An arginine in a helix of the target, a copper chaperone from Gammaproteobacteria, is the most distinctive residue of this site: both chains of the starting antibody Fv converge on it. All structures and binding outcomes here are model predictions, and none is measured in an assay.

Target: MLFTTTHPITRTMAADIVDAVHQYDPEAIVRAEFAGQNVLIDGDITVAQARAALVQAQCGPVELKDAGVPLHIQGGNTCCGQCS

Starting Fv: VH: EVQLQESGPSLVKPSQTLSLTCSVTGDSVKRRMWSWIRKFPGNKLEYMGYIWQFDITEYHPSLKSRISITRDTSKNQHYLQLSSVTTEDTATYYCANGGLRYWGEGTLVTVSA VL: DIVLTQSPATLSVTPGDSVSLSCRASQSVSNNLHWYQQKSHESPRLLIKYATQLLSGIPSRFSGSGSGTDFTLSINSVETEDFGMYFCQQDDSSVTTFGGGTKLEIK

Backbone model:
Amino acid sequence: MLFTTTHPITRTMAADIVDAVHQYDPEAIVRAEFAGQNVLIDGDITVAQARAALVQAQCGPVELKDAGVPLHIQGGNTCCGQCS
Amino acid sequence: EVQLQESGPSLVKPSQTLSLTCSVTGDSVKRRMWSWIRKFPGNKLEYMGYIWQFDITEYHPSLKSRISITRDTSKNQHYLQLSSVTTEDTATYYCANGGLRYWGEGTLVTVSA
Amino acid sequence: DIVLTQSPATLSVTPGDSVSLSCRASQSVSNNLHWYQQKSHESPRLLIKYATQLLSGIPSRFSGSGSGTDFTLSINSVETEDFGMYFCQQDDSSVTTFGGGTKLEIK
């Protein structure tokens, strides 16, 4: 699942998102770009549960961009504030 | 309840590599973002960097050439390595989670000839 | 780097006094400002995140206010367990920074 946030993602916000998503699926993969607005969630979690987790993490309004985006990473790295 | 504990040498000679271990209980190192922070004499705190899922790391720009944060999910540990240390690296070193809510007890590392 | 300037450096008070601790940022950090307490021989303890949001388990005598560049931590009726160091921390930029701290000590 790919969501976009209204506000840029901070390090504190990213940690809160991970904590909230992992209440539903402790093995879920969460990727957030610091100073970006994209959150990728992949795991045994419904769209409704993922949206609830993002509300709990105080992300503000979020928009679902893709419900089932597979993880495709050019070069094998995920950006968390070091990549663009 | 999440608990963190730093371990490693308390004395390191200049030019050597400082190596510290953070042991985590009550949570999985695999699932969280994990940070290292240090406190210098005089109460100055410096955020050193973090490690996240898929071994994604980010480091303070002034440390980037000499710092490495790694993890071993089978041991539920994460690690700090700081190469080419000087007396300016004398500090109390803390491990913490990504949100800086859960902190280890801290370990004083002195860099001295 | 964003510089966080805390004042006063030391604040000497009697238990029961109410106090305000200042943190000023060199540029706007929006509400991405967090407050920590560190007592002697202890690790830092997160008190307030996002300038105003009191963490669960923190006494209600603590409160935070401000946005942008000027932030305040207030303690209404200081108790003996409140003495120690207080730090602000920002993560609005890619480089997380801390303030120099305010020492709250018994008069």
């Amino acid at each position: 699942m790919l969501f976009t946030t209204t506000h840029p993602i901070t390090r504190t916000m990213a940690a809160d998102i991970v904590d909230a998503v992992h209440q539903y699926d402790p093995e879920a993969i969460v990727r957030a770009e610091f100073a970006g607005q994209n959150v990728l969630i992949d795991g045994d979690i419904t769209v409704a549960q993922a949206r609830a987790a993002l509300v709990q993490a105080q992300c503000g309004p979020v928009e679902l961009k893709d419900a089932g985006v597979p993880l495709h990473i050019q070069g094998g790295n995920t950006c968390c504030g070091q990549c663009s | 309840e999440v608990q963190l504990q730093e371990s490693g040498p308390s004395l390191v000679k200049p030019s050597q590599t400082l190596s510290l271990t953070c042991s985590v209980t009550g949570d999985s190192v695999k699932r969280r973002m994990w940070s290292w922070i240090r406190k210098f004499p005089g109460n100055k705190l410096e955020y050193m960097g973090y490690i996240w899922q898929f071994d994604i790391t980010e480091y303070h720009p002034s440390l980037k050439s000499r710092i490495s944060i790694t993890r071993d999910t089978s041991k539920n540990q994460h690690y700090l390595q700081l190469s080419s240390v000087t007396t300016e690296d004398t500090a109390t070193y803390y491990c913490a989670n990504g949100g800086l809510r859960y902190w280890g007890e801290g370990t004083l590392v002195t860099v001295s000839a | 780097d964003i510089v966080l300037t805390q004042s006063p450096a030391t604040l000497s008070v009697t238990p029961g006094d109410s106090v305000s601790l200042s943190c000023r940022a060199s540029q706007s950090v929006s509400n991405n400002l967090h407050w920590y307490q560190q007592k002697s021989h202890e690790s830092p303890r997160l008190l307030i995140k996002y300038a105003t949001q009191l963490l669960s388990g923190i006494p209600s005598r603590f409160s935070g206010s401000g946005s942008g560049t000027d932030f305040t931590l207030s303690i209404n009726s200081v108790e003996t367990e409140d003495f120690g160091m207080y730090f602000c921390q920002q993560d609005d930029s890619s480089v997380t920074t801390f303030g120099g701290g305010t020492k709250l000590e018994i008069k």

Binder residues carry HC (heavy chain) or LC (light chain) and are numbered sequentially along each chain. Residues without a prefix are the target's, and the arginine is R11. Each round is compared with the parent, the best design so far.

Round 1 looks at HC W52F / LC Q53Y. The predicted call is no change in binding. In CDR-H2, the smaller ring keeps V18 but gives up F34 and C80. In CDR-L2, tyrosine rests against Q58 where glutamine made a hydrogen bond. These losses seem tolerable, and the parent stays.

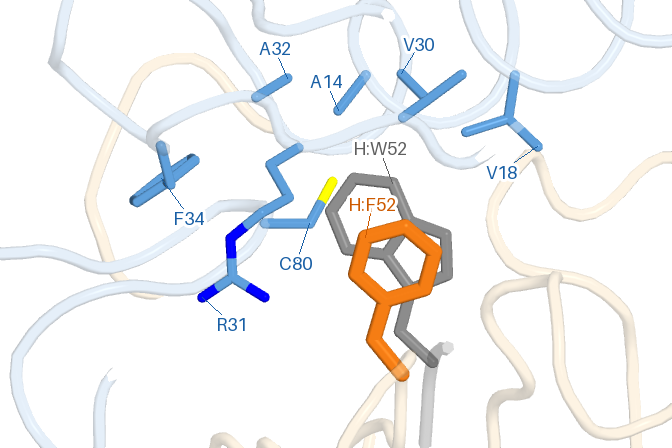
HC W52F near V18, F34 and C80, with the old side chain gray, the new one orange and target residues blue. Throughout, dashed lines are the polar contacts of just the one model drawn; only those that persist from model to model count as bonds in the text.

Round 2's variant, LC N32Q / LC Q53T, has higher predicted affinity. The CDR-L1 asparagine only grazes T10, whereas glutamine, one methylene longer, hydrogen-bonds to it and lies against H7. LC T53 keeps the bond to Q58 and adds packing. Either mutation could be responsible, and both enter the new parent.

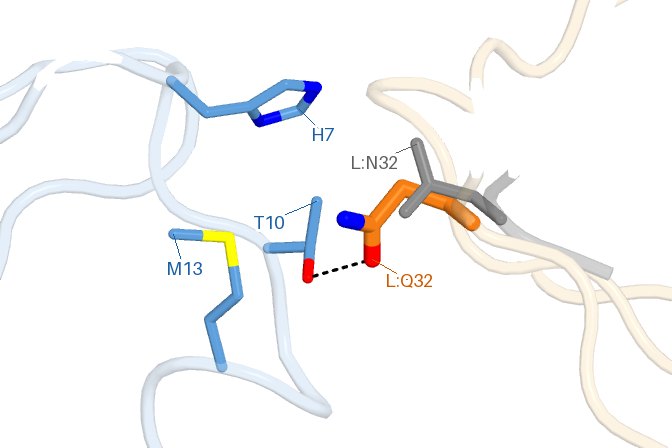
LC N32Q near H7, T10 and M13.

Swapped into the parent in round 3, HC G98R severely impairs predicted binding. This CDR-H3 glycine hydrogen-bonds to R11 through its backbone. The variant cannot be placed reliably, but a bulky cation beside R11 plausibly brings crowding and repulsion. It is discarded.

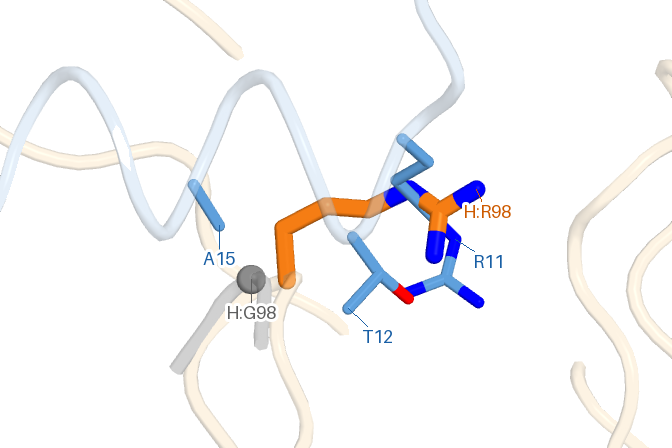
HC G98R laid onto the parent's pose near R11, T12 and A15.

Given HC L100I / LC N31R in round 4, predicted binding drops. The CDR-H3 isoleucine sits more firmly against R11 than leucine does, while the CDR-L1 arginine loses asparagine's slight touch on H7 and finds no lasting partner. These small shifts do not explain the drop, and neither mutation is kept.

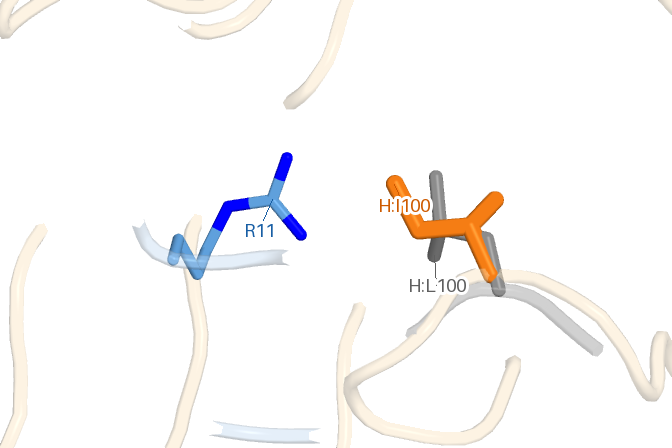
HC L100I beside R11.

Round 5 examines LC S30T / LC D92K and predicts no effect on binding. Threonine loses serine's hydrogen bond to H7, and the CDR-L3 lysine, like the aspartate, merely brushes T10. Both positions appear peripheral. The parent stands.

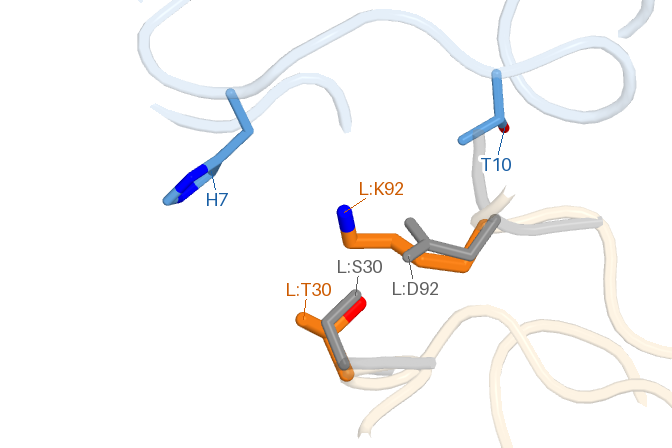
LC D92K and LC S30T near H7 and T10.

Round 6's variant, HC Q53M / LC D91S, has far lower predicted affinity and no dependable pose. In the parent, HC Q53 hydrogen-bonds to the V30 backbone. LC D91, in CDR-L3, pairs with R11 and hydrogen-bonds to both the backbone and side chain of T12. Methionine lacks the amide and serine the charge, so either could be costly. Both are dropped.

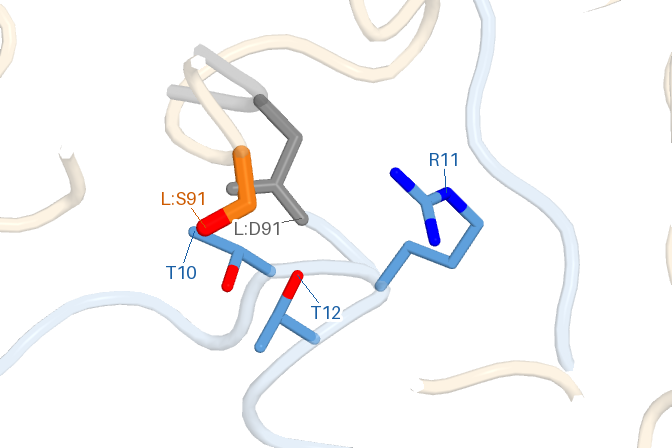
LC D91S laid onto the parent's pose near T10, R11 and T12.

Introduced in round 7, HC I56L / LC Y50R sharply weakens modelled binding, leaving the pose uncertain. The parent's HC I56 lies along G76, N77 and T78. Its LC Y50, in CDR-L2, covers T12, M13 and Q58 and hydrogen-bonds to D16. Arginine might pair with D16 but would probably replace that flat ring poorly. The pair is rejected.

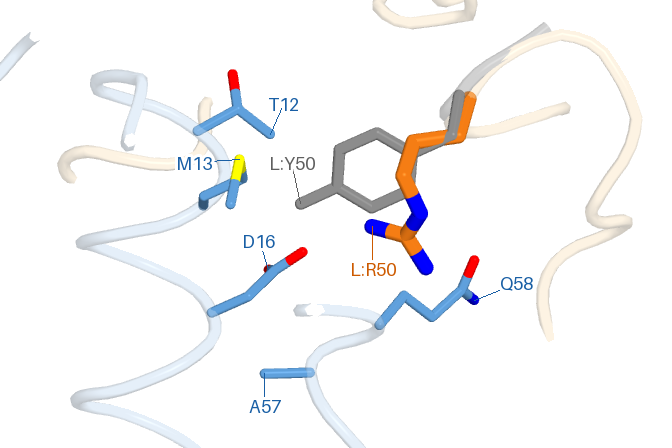
LC Y50R laid onto the parent's pose near T12, M13, D16 and Q58.

With HC L100E in round 8, predicted binding stays level. Glutamate turns a glancing contact with R11 into a salt bridge. The cost of stripping water from the carboxylate may cancel the attraction, especially as LC D91 already pairs with R11. Leucine stays.

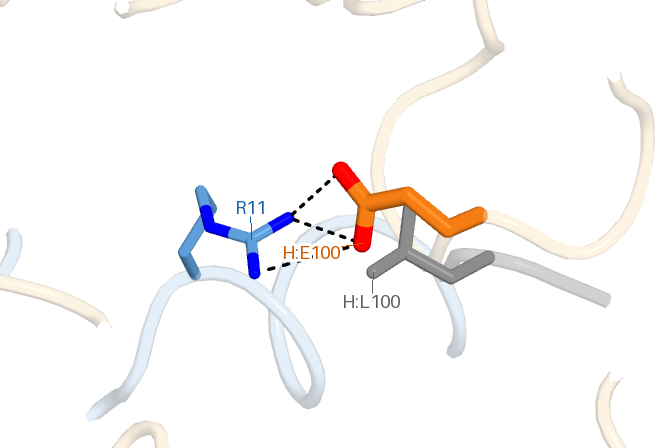
HC L100E beside R11.

Round 9 tries HC E58Y / LC S30A, and the predicted call is much reduced binding, with no trustworthy pose. The parent's CDR-H2 glutamate touches C80, and its serine bonds to H7. Round 5 lost that bond harmlessly, so suspicion leans toward the bulky tyrosine, though it is not isolated. The parent stays.

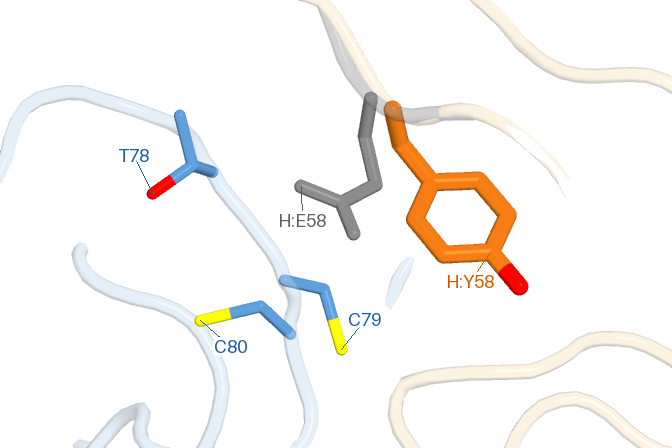
HC E58Y laid onto the parent's pose near T78, C79 and C80.

Round 10's variant, HC Y50H / HC F54H, falls far below the parent in predicted affinity and is set aside. The parent's tyrosine contacts R11 and F34 and hydrogen-bonds to the C79 backbone, while its phenylalanine covers I29 and R31. No reliable pose emerges, but smaller, more polar histidines probably serve these CDR-H2 contacts less well.

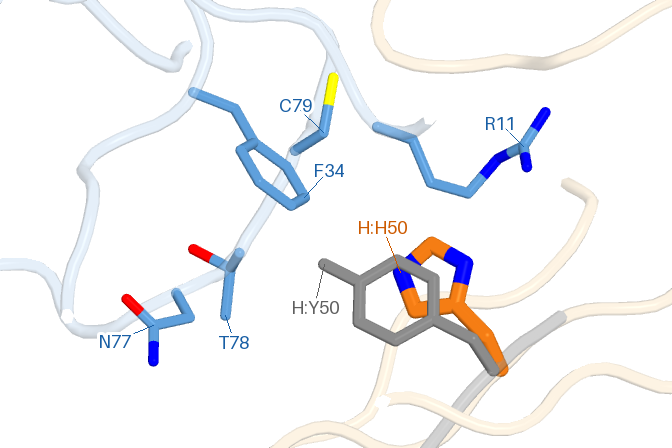
HC Y50H laid onto the parent's pose near R11, F34 and C79.

Placed in the parent in round 11, HC R31L / LC Q89T boosts predicted binding. The CDR-H1 leucine still leans on E27 but gives up arginine's salt bridge there and its contact with H22. The CDR-L3 threonine loses a faint touch on R11. Elsewhere, HC R32 gains a hydrogen bond to H22 and HC L100 settles against R11, so the benefit may be indirect. Both mutations carry forward.

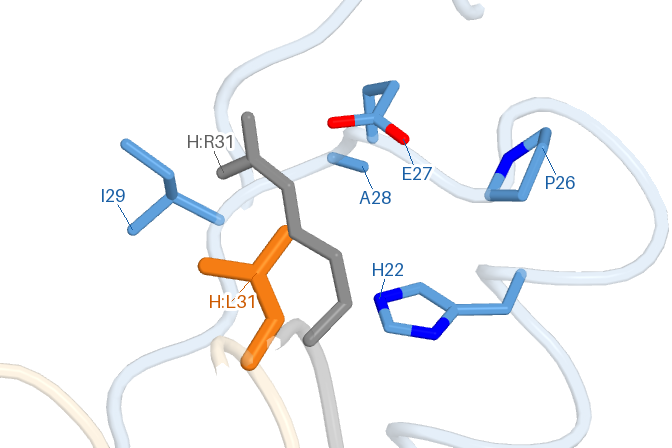
HC R31L near H22, P26 and E27.

Given HC R32K in round 12, predicted binding rises. Lysine keeps the salt bridge to D19 and the contact with H22, loses the hydrogen bond to H22, and adds packing against V18. Its slimmer chain may fit this helix face better, even though HC D27 now sits near the like-charged D19. This becomes the parent.

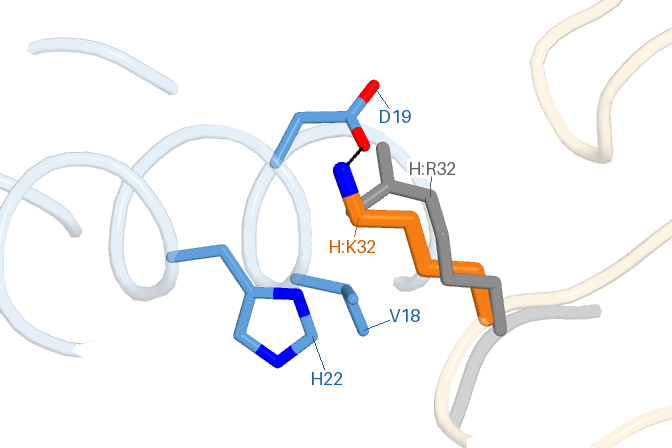
HC R32K near V18, D19 and H22.

Round 13 looks at HC G99E / LC D91Y and predicts greatly reduced binding. Where the CDR-H3 glycine skims R11 and A15, glutamate puts negative charge near D16 and D19. Tyrosine touches T12 but loses aspartate's salt bridge and hydrogen bonds. Both changes look harmful, and neither is kept.

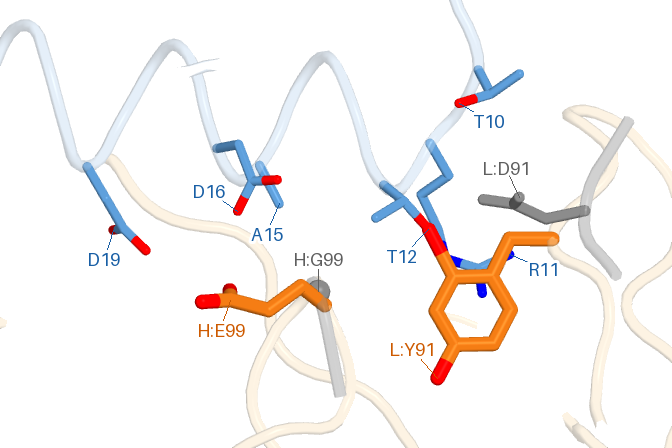
LC D91Y and HC G99E near R11, T12, D16 and D19.

Round 14's variant, HC I56V / LC D92M, has predicted affinity similar to the parent's. HC I56 by now has no persistent contact, and valine picks up G81. Methionine, like aspartate, only grazes T10. Such marginal contacts seem to matter little, and the parent holds.

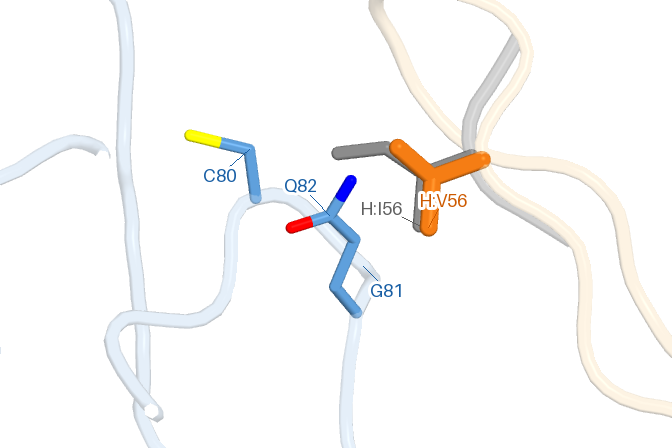
HC I56V near C80, G81 and Q82, with the parent laid onto the new pose.

Swapped in alone in round 15, HC I56L does not alter predicted binding and is not kept. Leucine also reaches G81, which isoleucine does not. This points to LC Y50R as the trouble in round 7, although the parent has since changed.

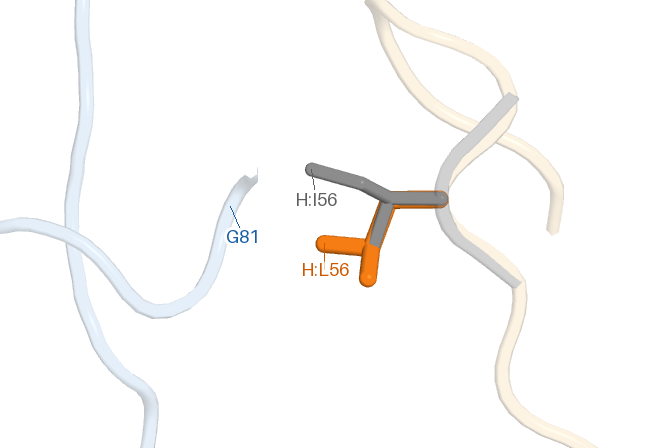
HC I56L beside G81, with the parent laid onto the new pose.

With HC K32R / LC Q32H in round 16, predicted binding drops. Arginine keeps the D19 salt bridge but loses V18, reversing round 12. Histidine moves the hydrogen bond from T10 to H7 and adds contact with M13. The reversal may account for the drop, but histidine's share is unknown. The parent stays.

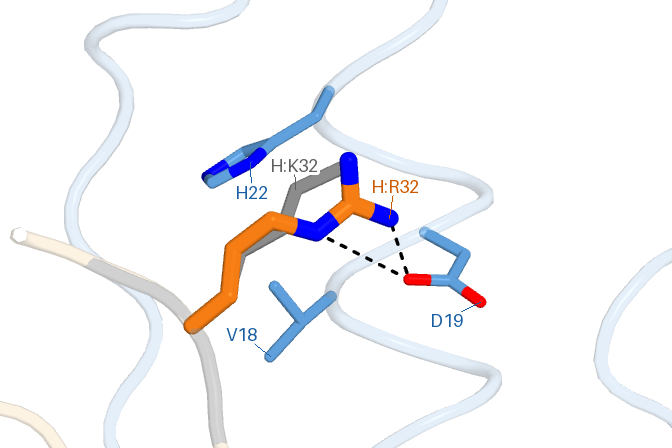
HC K32R near V18, D19 and H22, with the parent laid onto the new pose.

Round 17 examines HC I56Y / LC D91Y. The predicted call is far weaker binding, with no settled pose, and the pair is discarded. HC I56 has no stable contact to lose, though tyrosine could crowd the site. The likelier cause is removing LC D91's bonds to R11 and T12, a loss shared with rounds 6 and 13, always alongside another mutation.

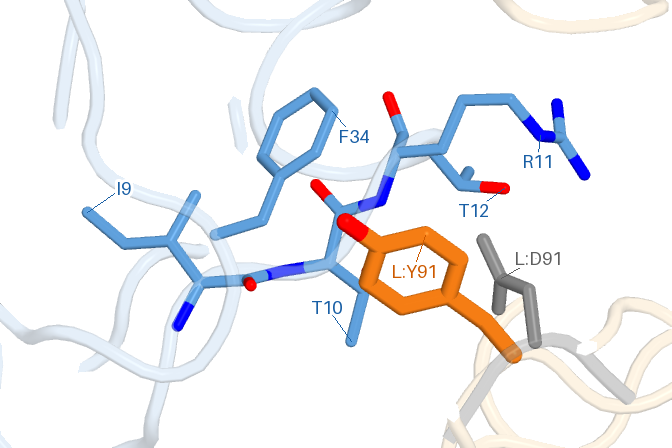
LC D91Y laid onto the parent's pose near T10, R11 and T12.

The best design overall is the round 12 variant, carrying HC R31L / HC R32K / LC N32Q / LC Q53T / LC Q89T. Its interface is modelled confidently, and its predicted binding is far better than the starting design's.

Final Fv: VH: EVQLQESGPSLVKPSQTLSLTCSVTGDSVKLKMWSWIRKFPGNKLEYMGYIWQFDITEYHPSLKSRISITRDTSKNQHYLQLSSVTTEDTATYYCANGGLRYWGEGTLVTVSA VL: DIVLTQSPATLSVTPGDSVSLSCRASQSVSNQLHWYQQKSHESPRLLIKYATTLLSGIPSRFSGSGSGTDFTLSINSVETEDFGMYFCTQDDSSVTTFGGGTKLEIK

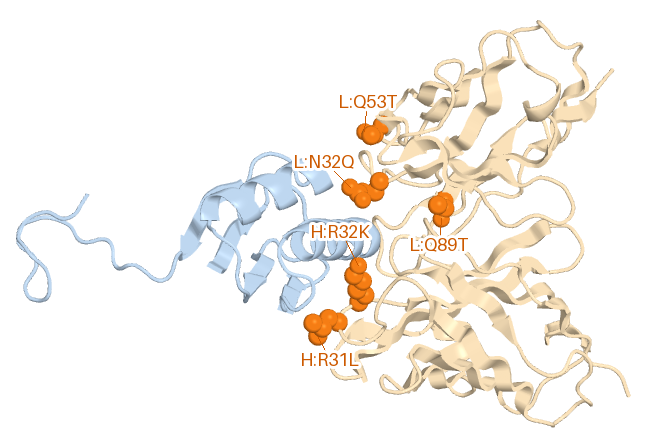
The final complex, with the target pale blue, the binder pale orange and side chains that differ from the start as orange spheres.

The predictions favor a binder organized around R11 and T12, with aspartate at LC 91 engaging both and glycine at HC 98 offering its backbone to R11. They favor aromatic rings at HC 50, HC 52 and HC 54 over V18, I29 and F34, and tyrosine at LC 50 across T12, M13 and D16. The acidic D16 and D19 are met by lysines at LC 49 and HC 32, the latter preferred over arginine. Neutral hydrogen-bonding side chains suit the edges: glutamine at LC 32 for T10, threonine at LC 53 for Q58, and glutamine at HC 53 for the V30 backbone.

Several of these preferences rest on paired mutations or modelled contacts alone. With that caution, the predictions argue against replacing LC D91, putting a large cation at HC 98, or adding an acid near D16 and D19. LC 92 and aliphatic swaps at HC 56 appear forgiving, and an extra salt bridge to R11 from HC 100 brings no predicted gain.